The starting design is a nanobody (VHH) of 120 residues that sits against strands and neighbouring loops of its target, a DUF2004 domain-containing protein from Rhodobacterales. Nothing here has been tested at the bench: the structures and all effects on binding are a model's predictions.

Target sequence: MSNDEYETTAREAIKSLIGKPEGEDNVTLFLEHHLAELEPEYFSSTYGSTTPEATQIVDSLVFVHSWSSEDDGTVDVFDFSLPGSVTDYLLSVRFSGDEVKEISMES

Starting nanobody: EVQLVESGGGLVQPGRSLTLSCAASGFTFSNHRMGWYRQAPGKQRELVAAIASDYTNYIDSVRGRFTISRDNAKNSIYLQMNSLRPEDTALYYCARLKGYIGDDNDDNYWGQGTQVTVSS

Predicted complex (target, then binder):
């Protein structure tokens, strides 16, 4: 799979967890944390609402970097964050081969 | 074999600057997250700064004073330490990271360290 295909797969995996129990410790945690901690003006200027829909926020995630957590140098981690450099937190997507194995909120 | 060799430590007065360097070999450098840890006497080793590609992160006590950078062509990372304080005194380690801040560090690869002492 190409890097563009990994990024697309990772974004789809993040979005699929909105409103799901499997997202409570990652995607939902990330969204709720930032809705509680960032200035409401960030959300109104970025999304047109101080209470944007989860899908709006997730669709706006920017790719930050990818890296290898493996000794062989295989790039298996793809990190995303909010636009505007407003947080040090990341939504991190780890692959095993072509499959998403883990999504986590990291810093 | 993974090797990480730190240099640039020394004795300096408070308020002064130092640059640490770490030369890496034995792995595909550009694909890995790298970092600087430090260990003060009687304390646990703590992450100071991390870098992946151009993305950097710092602990709060050094933010704005320290800058991590990397040069993939030289397989090296650097730590520019400005406005040094006595509490920055520690053995500084270069590391190849396997995780994030707060993760278990047992699987990191470590250098031997370079001593930084900030004292009048």
């Amino acid at each position: 799979m190409s890097n563009d295909e990994y990024e697309t797969t990772a974004r789809e995996a993040i979005k699929s967890l909105i409103g799901k129990p499997e997202g409570e410790d990652n995607v939902t945690l990330f969204l709720e944390h930032h809705l509680a901690e960032l200035e409401p003006e960030y959300f109104s200027s970025t999304y047109g609402s101080t209470t944007p829909e989860a899908t709006q926020i997730v669709d706006s995630l920017v790719f930050v970097h990818s890296w290898s957590s493996e000794d062989d140098g295989t790039v298996d981690v793809f990190d995303f964050s909010l636009p505007g450099s407003v947080t040090d937190y990341l939504l991190s997507v780890r692959f095993s081969g072509d499959e998403v194995k883990e999504i986590s909120m990291e810093s | 074999e993974v090797q990480l060799v730190e240099s640039g430590g020394g004795l300096v007065q408070p308020g002064r600057s130092l640059t640490l360097s770490c030369a890496a070999s034995g792995f595909t450098f550009s694909n890995h997250r790298m970092g600087w840890y430090r260990q003060a006497p009687g304390k646990q080793r703590e992450l100071v700064a991390a870098i992946a590609s151009d993305y950097t992160n710092y602990i709060d006590s050094v933010r704005g004073r320290f800058t991590i950078s990397r040069d993939n062509a030289k397989n090296s990372i650097y730590l520019q330490m400005n406005s040094l304080r006595p509490e920055d005194t520690a053995l500084y380690y270069c590391a190849r990271l396997k995780g994030y801040i707060g993760d278990d560090n047992d699987d990191n690869y470590w250098g031997q360290g370079t001593q930084v002492t900030v004292s009048s």

Residues are numbered sequentially along each chain, not by an antibody scheme. At the centre of the site is the target's Trp67, a strand residue contacted by the binder's Arg33 in CDR1 and Tyr100 in CDR3. On one side, CDR2 covers the target's Val64 and His65. On the other, CDR1 and CDR3 meet an acidic target loop running from Ser68 to Gly73.

## Variant 1: A52V and N57T

Together, the CDR2 changes A52V and N57T are predicted to stabilize the complex. Ala52 rests on the target's His65 alone, whereas valine also reaches Trp67. Asn57 only grazes the target, and threonine makes no lasting contact. Elsewhere, the binder's Tyr100 trades target Ser92 for Leu90, and its Lys98 loses a salt bridge to target Asp71. Fuller nonpolar packing by valine is a plausible cause of the gain, though neither change is tried alone. This variant becomes the parent sequence, on which further changes are made.

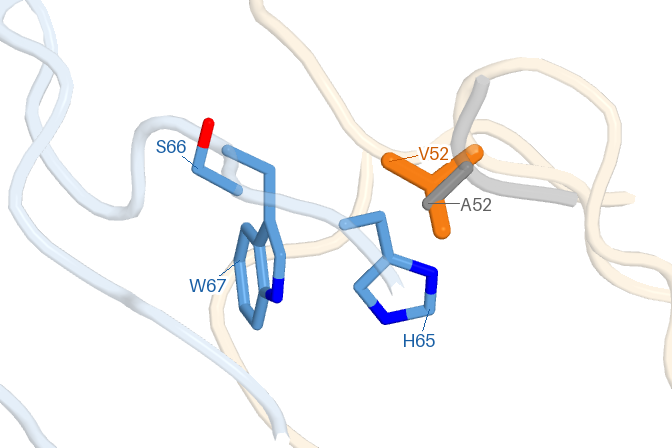
A52V beside the target's His65, Ser66 and Trp67, with the old side chain in gray, the new one in orange and target residues in blue. In every panel, a dashed line is a polar contact in that particular model; the text counts only contacts that most of the models share.

## Variant 2: Y55F

Y55F, in CDR2, is expected to make little difference. In the parent sequence, Tyr55 lies against the target's Val64 and His65; phenylalanine keeps these contacts and also meets Asp88 and Leu90. The ring appears to do the work, with the hydroxyl dispensable. The parent sequence keeps tyrosine.

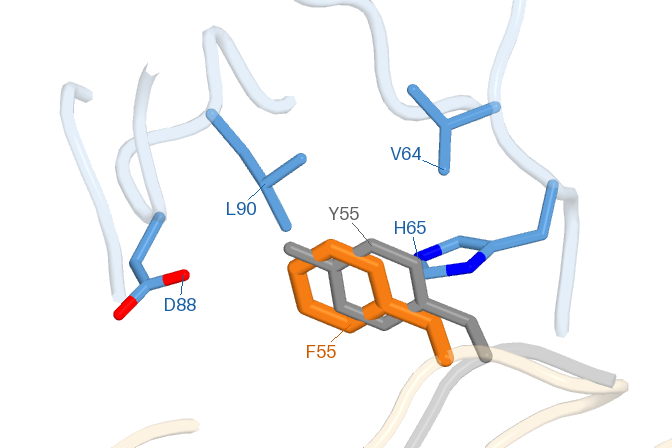
Y55F with the target's Val64, His65, Asp88 and Leu90.

## Variant 3: L97H

The CDR3 change L97H is expected to hurt. Leucine and histidine alike only brush the target's Trp67, so direct contacts do not explain the result. The neighbouring binder residue, Lys98, loses its hydrogen bond to the backbone of target Ser69, which may reflect a shift in CDR3. Leucine stays.

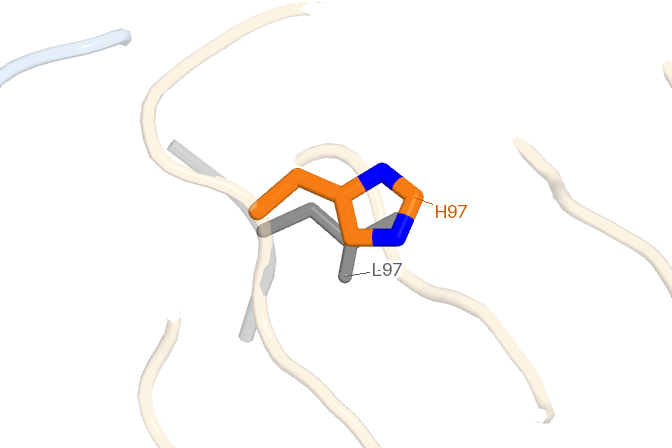
L97H, with no target residue near enough to be drawn.

## Variant 4: Y100H

Y100H, also in CDR3, is predicted to destabilize the complex. Tyr100 hydrogen-bonds to the target's Trp67 and Asp79 while fitting against Trp67, Leu90 and Glu106. Histidine preserves much of this but gives up the bond to Trp67 and the contact with Leu90. Its smaller ring probably cannot span the same stretch of strand surface, and the change is dropped.

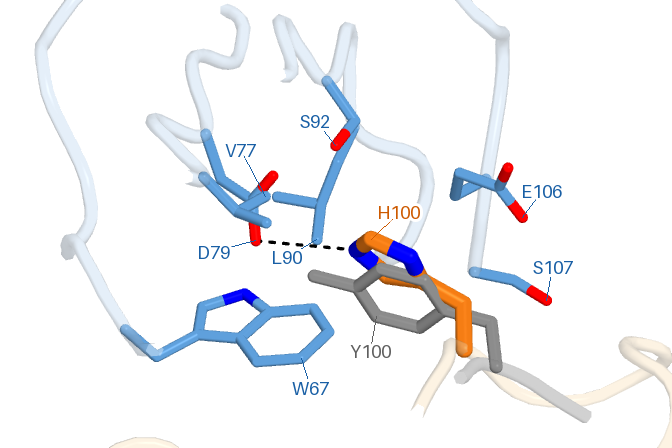
Y100H among target residues including Trp67, Asp79, Leu90 and Glu106.

## Variant 5: R33L

In CDR1, R33L is expected to hurt badly. Arg33 lies against the target's Trp67, the sort of pairing in which a flat, positive group can favor an aromatic ring. With leucine, the nanobody cannot be placed reliably on the target, so there are no new contacts to interpret. Arginine is retained.

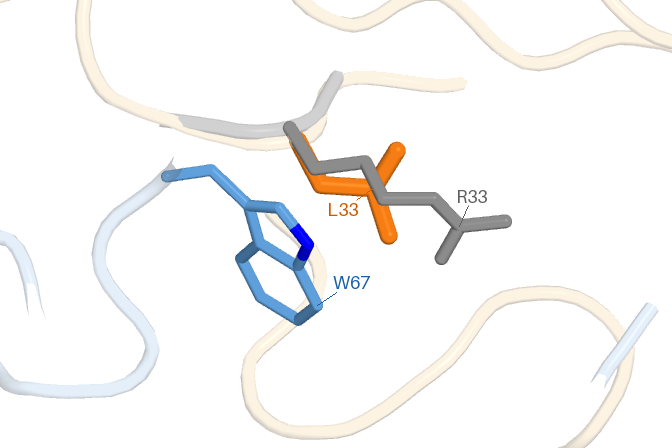
R33L near the target's Trp67, with the variant laid onto the pose of the parent sequence.

## Variant 6: H32S and L97T

Combining H32S in CDR1 with L97T in CDR3 leaves predicted stability about the same. Serine gives up His32's hydrogen bond to the backbone of target Glu70 and most of its contact with Ser68, while Thr97 remains at the fringe of target Trp67. The binder's Arg96 gains bonds to the backbone of target Ser68 and Glu70, perhaps in compensation. Binder Lys98 again loses its bond to target Ser69, so that loss need not bring a net penalty. Neither change is kept.

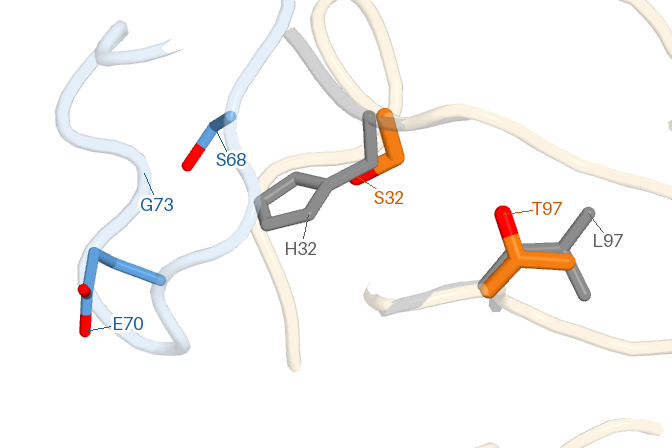
H32S and L97T with the target's Ser68, Glu70 and Gly73.

## Variant 7: Y55S and L97H

The pair Y55S and L97H is predicted to destabilize the complex severely. Serine offers a hydrogen bond to the target's His65 in place of a ring covering Val64 and His65. His97 has no persistent target contact, and the bond from binder Lys98 to target Ser69 is lost. Since L97H alone costs less, removing the ring probably adds to the damage. Both changes are discarded.

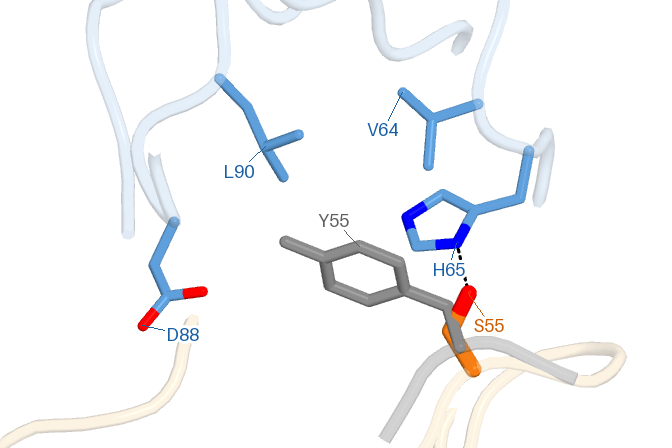
Y55S with the target's Val64, His65, Asp88 and Leu90.

## Variant 8: Y100F and Y109R

Made together in CDR3, Y100F and Y109R are expected to hurt. Phenylalanine still lies against the target's Trp67 and Glu106 but has no hydroxyl to bond with Trp67 and Asp79. Arg109 replaces a hydrogen bond to target Asp71 with a salt bridge, and binder Lys98 gains a bridge to target Glu70. The missing hydroxyl may outweigh these charge pairs, although the effects of the two changes cannot be separated. The parent sequence stands.

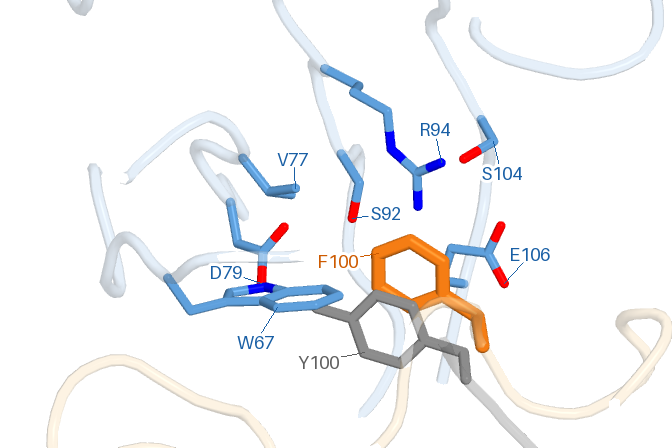
Y100F among target residues including Trp67, Asp79, Ser92 and Glu106.

## Variant 9: N31K and Y100Q

A large destabilization is predicted for N31K with Y100Q. In CDR1, Asn31 pairs backbone to backbone with the target's Ser68, bonds to the backbone of Gly73 and rests on Val75. Lysine may be too long for that niche, and glutamine at binder position 100 has no ring to set against target Trp67. No dependable arrangement of the complex emerges, so the blame cannot be divided. Neither change is carried forward.

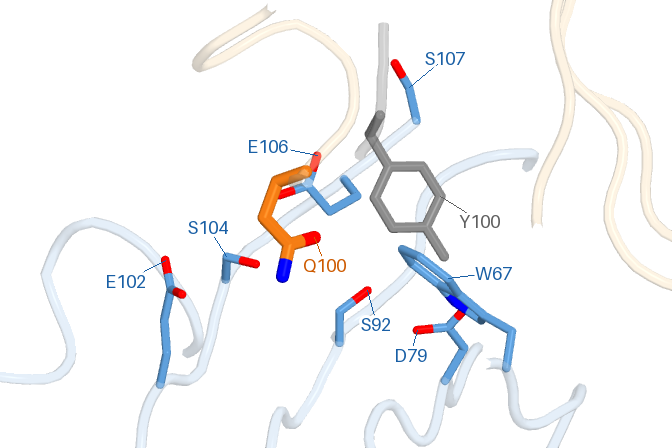
Y100Q with target residues including Trp67, Asp79, Ser92 and Glu106.

## Variant 10: H32Y and T57K

H32Y in CDR1 and T57K in CDR2 are jointly expected to help. Tyrosine keeps histidine's contacts and extends along the target loop, lying against Ser68, Glu70 and Gly73 and bonding to the backbone of Glu70, Asp71 and Gly73. Lys57 reaches the target's Ser107, where threonine had no steady partner, and binder Lys98 gains a salt bridge to target Glu70. The closer fit to the loop is a likely contributor, but either change could matter. Both enter the parent sequence.

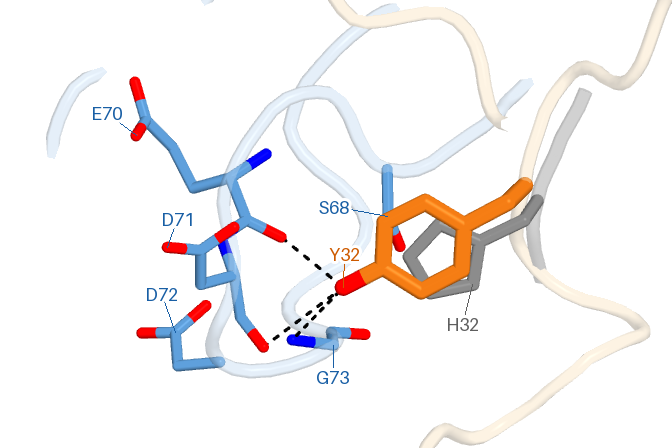
H32Y beside the target's Ser68, Glu70, Asp71, Asp72 and Gly73.

## Variant 11: R33L and K98Y

R33L together with K98Y is predicted to destabilize the complex greatly. The changes remove the arginine that lies on target Trp67 and the CDR3 lysine that engages target Ser69 and Glu70. The modelled placement is too uncertain to show what replaces these contacts. R33L alone behaves similarly and may suffice to explain the result. The parent sequence is unchanged.

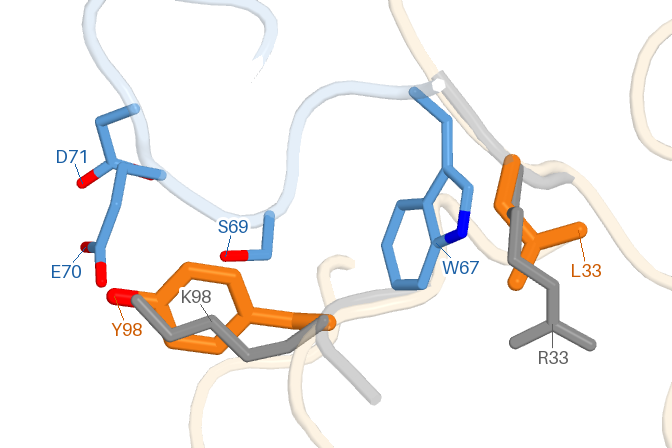
K98Y and R33L near the target's Trp67, Ser69, Glu70 and Asp71, with the variant laid onto the pose of the parent sequence.

## Variant 12: R33P and D104E

The changes R33P in CDR1 and D104E in CDR3 are expected to hurt. Proline still contacts the target's Trp67, and binder position 104 has no lasting partner with either acid. An unfavorable approach between binder Asp103 and target Glu106 even disappears, so the contacts offer no clear explanation. Arginine's charge or reach may matter beyond simple contact, or proline may strain CDR1. Neither change is adopted.

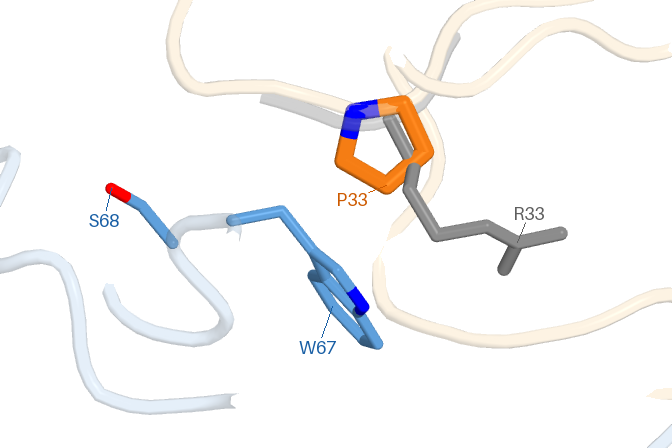
R33P with the target's Trp67 and Ser68.

## Variant 13: S53T and L97K

With S53T in CDR2 and L97K in CDR3, the complex is predicted to be strongly destabilized. Thr53 gains a contact with target His65, and Lys97 merely skims target Trp67. The main losses lie elsewhere in CDR3: Lys98 no longer bonds to target Ser69, and Tyr100 leaves target Leu90. A charge at position 97 might disturb the binder loop, but this pair does not isolate it. Both changes are set aside.

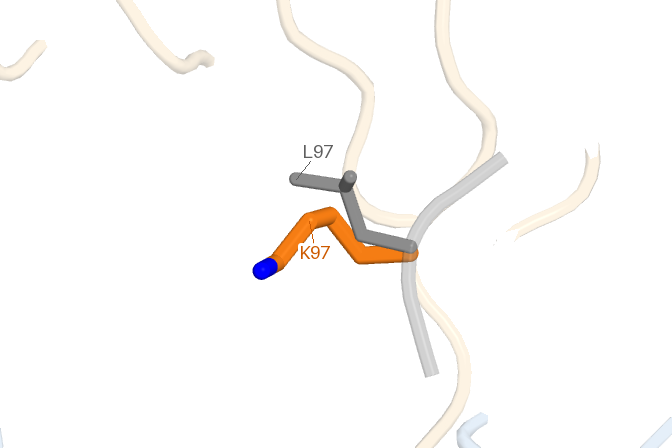
L97K, with no target residue within drawing distance.

## Variant 14: S53H

On its own, S53H is predicted to stabilize the complex. Ser53 has no steady partner, whereas the longer histidine hydrogen-bonds to the backbone of the target's Ser66, in a strand. Nearby, binder Lys57 gains a bond to the backbone of target Asp88, while binder Asn31 loses its bond to target Gly73. Firmer anchoring of CDR2 seems to outweigh that loss, and His53 joins the parent sequence.

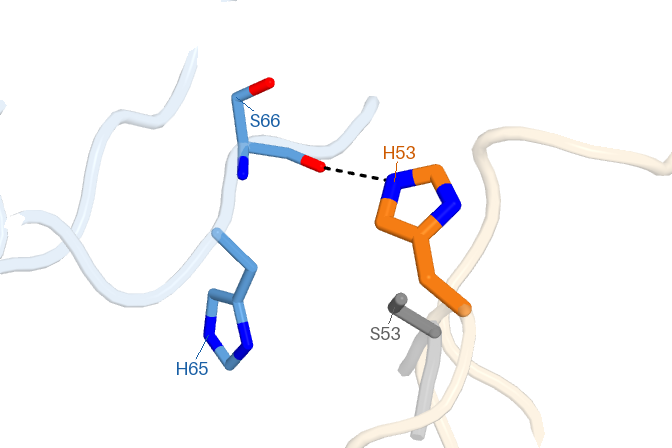
S53H beside the target's His65 and Ser66.

## Variant 15: K98Y

K98Y alone is expected neither to help nor to hurt appreciably. The salt bridge from Lys98 to target Glu70 disappears, but tyrosine settles against the target's Ser69 and Arg94 and makes a backbone hydrogen bond with the latter. The new contacts apparently offset the lost charge pair. Lysine remains in the parent sequence.

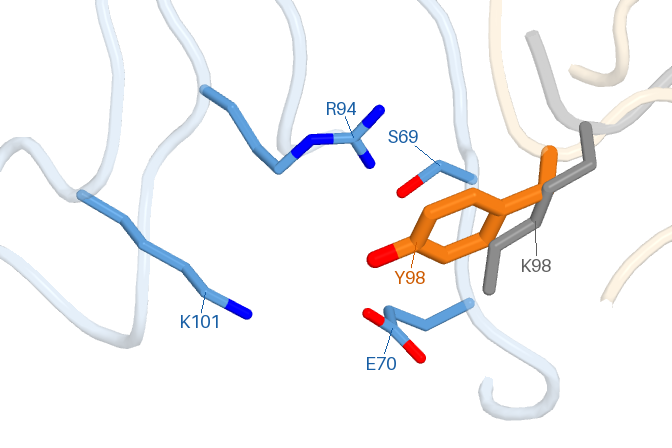
K98Y with the target's Ser69, Glu70, Arg94 and Lys101.

## Variant 16: K98N

At the same position, K98N is expected to hurt greatly. Asparagine also forfeits the bridge to target Glu70, yet makes only glancing contact with Trp67 and Ser69. Binder Tyr100 shifts from target Leu90 to Ser92, and binder His53 gains contact with target His65. Comparison with tyrosine suggests that the salt bridge can be spared only if something substantial replaces it. The change is not kept.

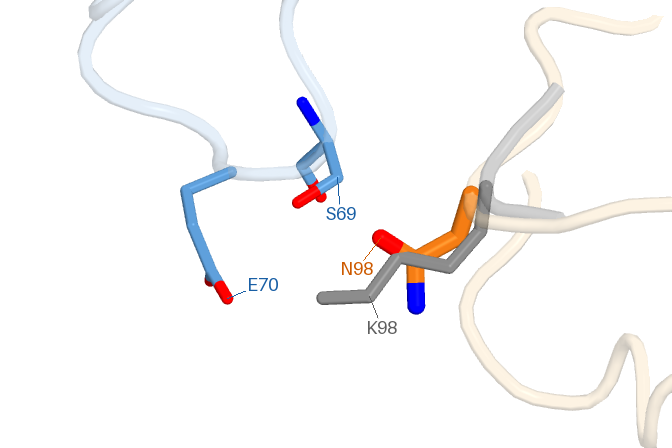
K98N with the target's Ser69 and Glu70.

## Variant 17: R33L and K98Y with His53 present

Applied to the parent sequence that now carries His53, R33L and K98Y are again predicted to destabilize the complex severely. Arginine's contact with target Trp67 and lysine's bridge to target Glu70 are removed, and no trustworthy binding geometry results. Because K98Y alone is tolerated in this same background, the evidence points to R33L. The parent sequence stays as it is.

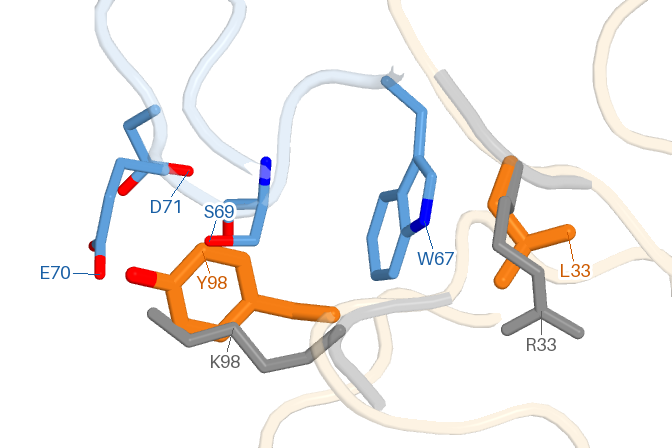
K98Y and R33L, overlaid on the pose of the parent sequence, with the target's Trp67, Ser69, Glu70 and Asp71.

## The resulting design

The best design overall is variant 14, which carries H32Y, A52V, S53H and N57K relative to the start. It is predicted to form a far more stable complex than the starting design, and its interface is modelled with confidence.

Final nanobody: EVQLVESGGGLVQPGRSLTLSCAASGFTFSNYRMGWYRQAPGKQRELVAAIVHDYTKYIDSVRGRFTISRDNAKNSIYLQMNSLRPEDTALYYCARLKGYIGDDNDDNYWGQGTQVTVSS

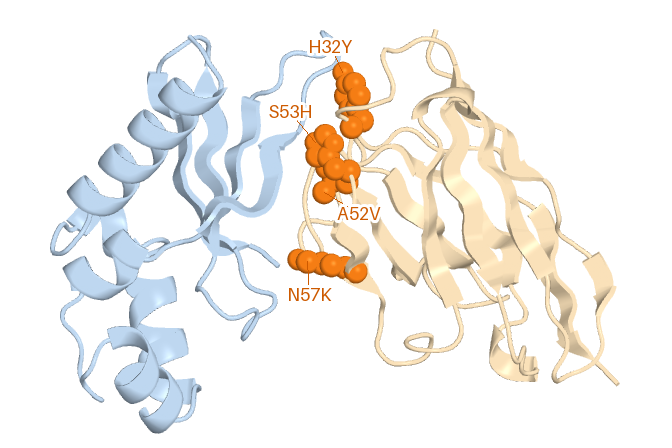
The whole final complex, with the target in pale blue, the binder in pale orange and the side chains that differ from the start as orange spheres.

## What the target wants from a binder

The predictions favor a binder that surrounds the target's Trp67 with Arg33, Tyr100 and a compact nonpolar residue such as Val52. Tyrosine appears to suit position 100 because it combines a broad ring with hydrogen bonds to target Trp67 and Asp79. Along the same target strand, binder position 55 does well with either tyrosine or phenylalanine over Val64 and His65, and position 53 with a histidine that reaches the backbone of Ser66.

At the acidic target loop, the favored binder pairs Asn31 and Tyr32 with the backbone, sets Arg96 and Tyr109 against Asp71, and offers Lys98 to Glu70, although tyrosine serves about as well at position 98. At the other edge of the site, its Lys57 reaches target Asp88 and Ser107. The support for Tyr32, Val52 and Lys57 comes only from paired changes.

The predictions argue most clearly against leucine at binder position 33 and asparagine at 98, and also against replacing Tyr100 or removing the ring at 55. Histidine at 97 is disfavored too, as lysine may be, even though that position scarcely meets the target.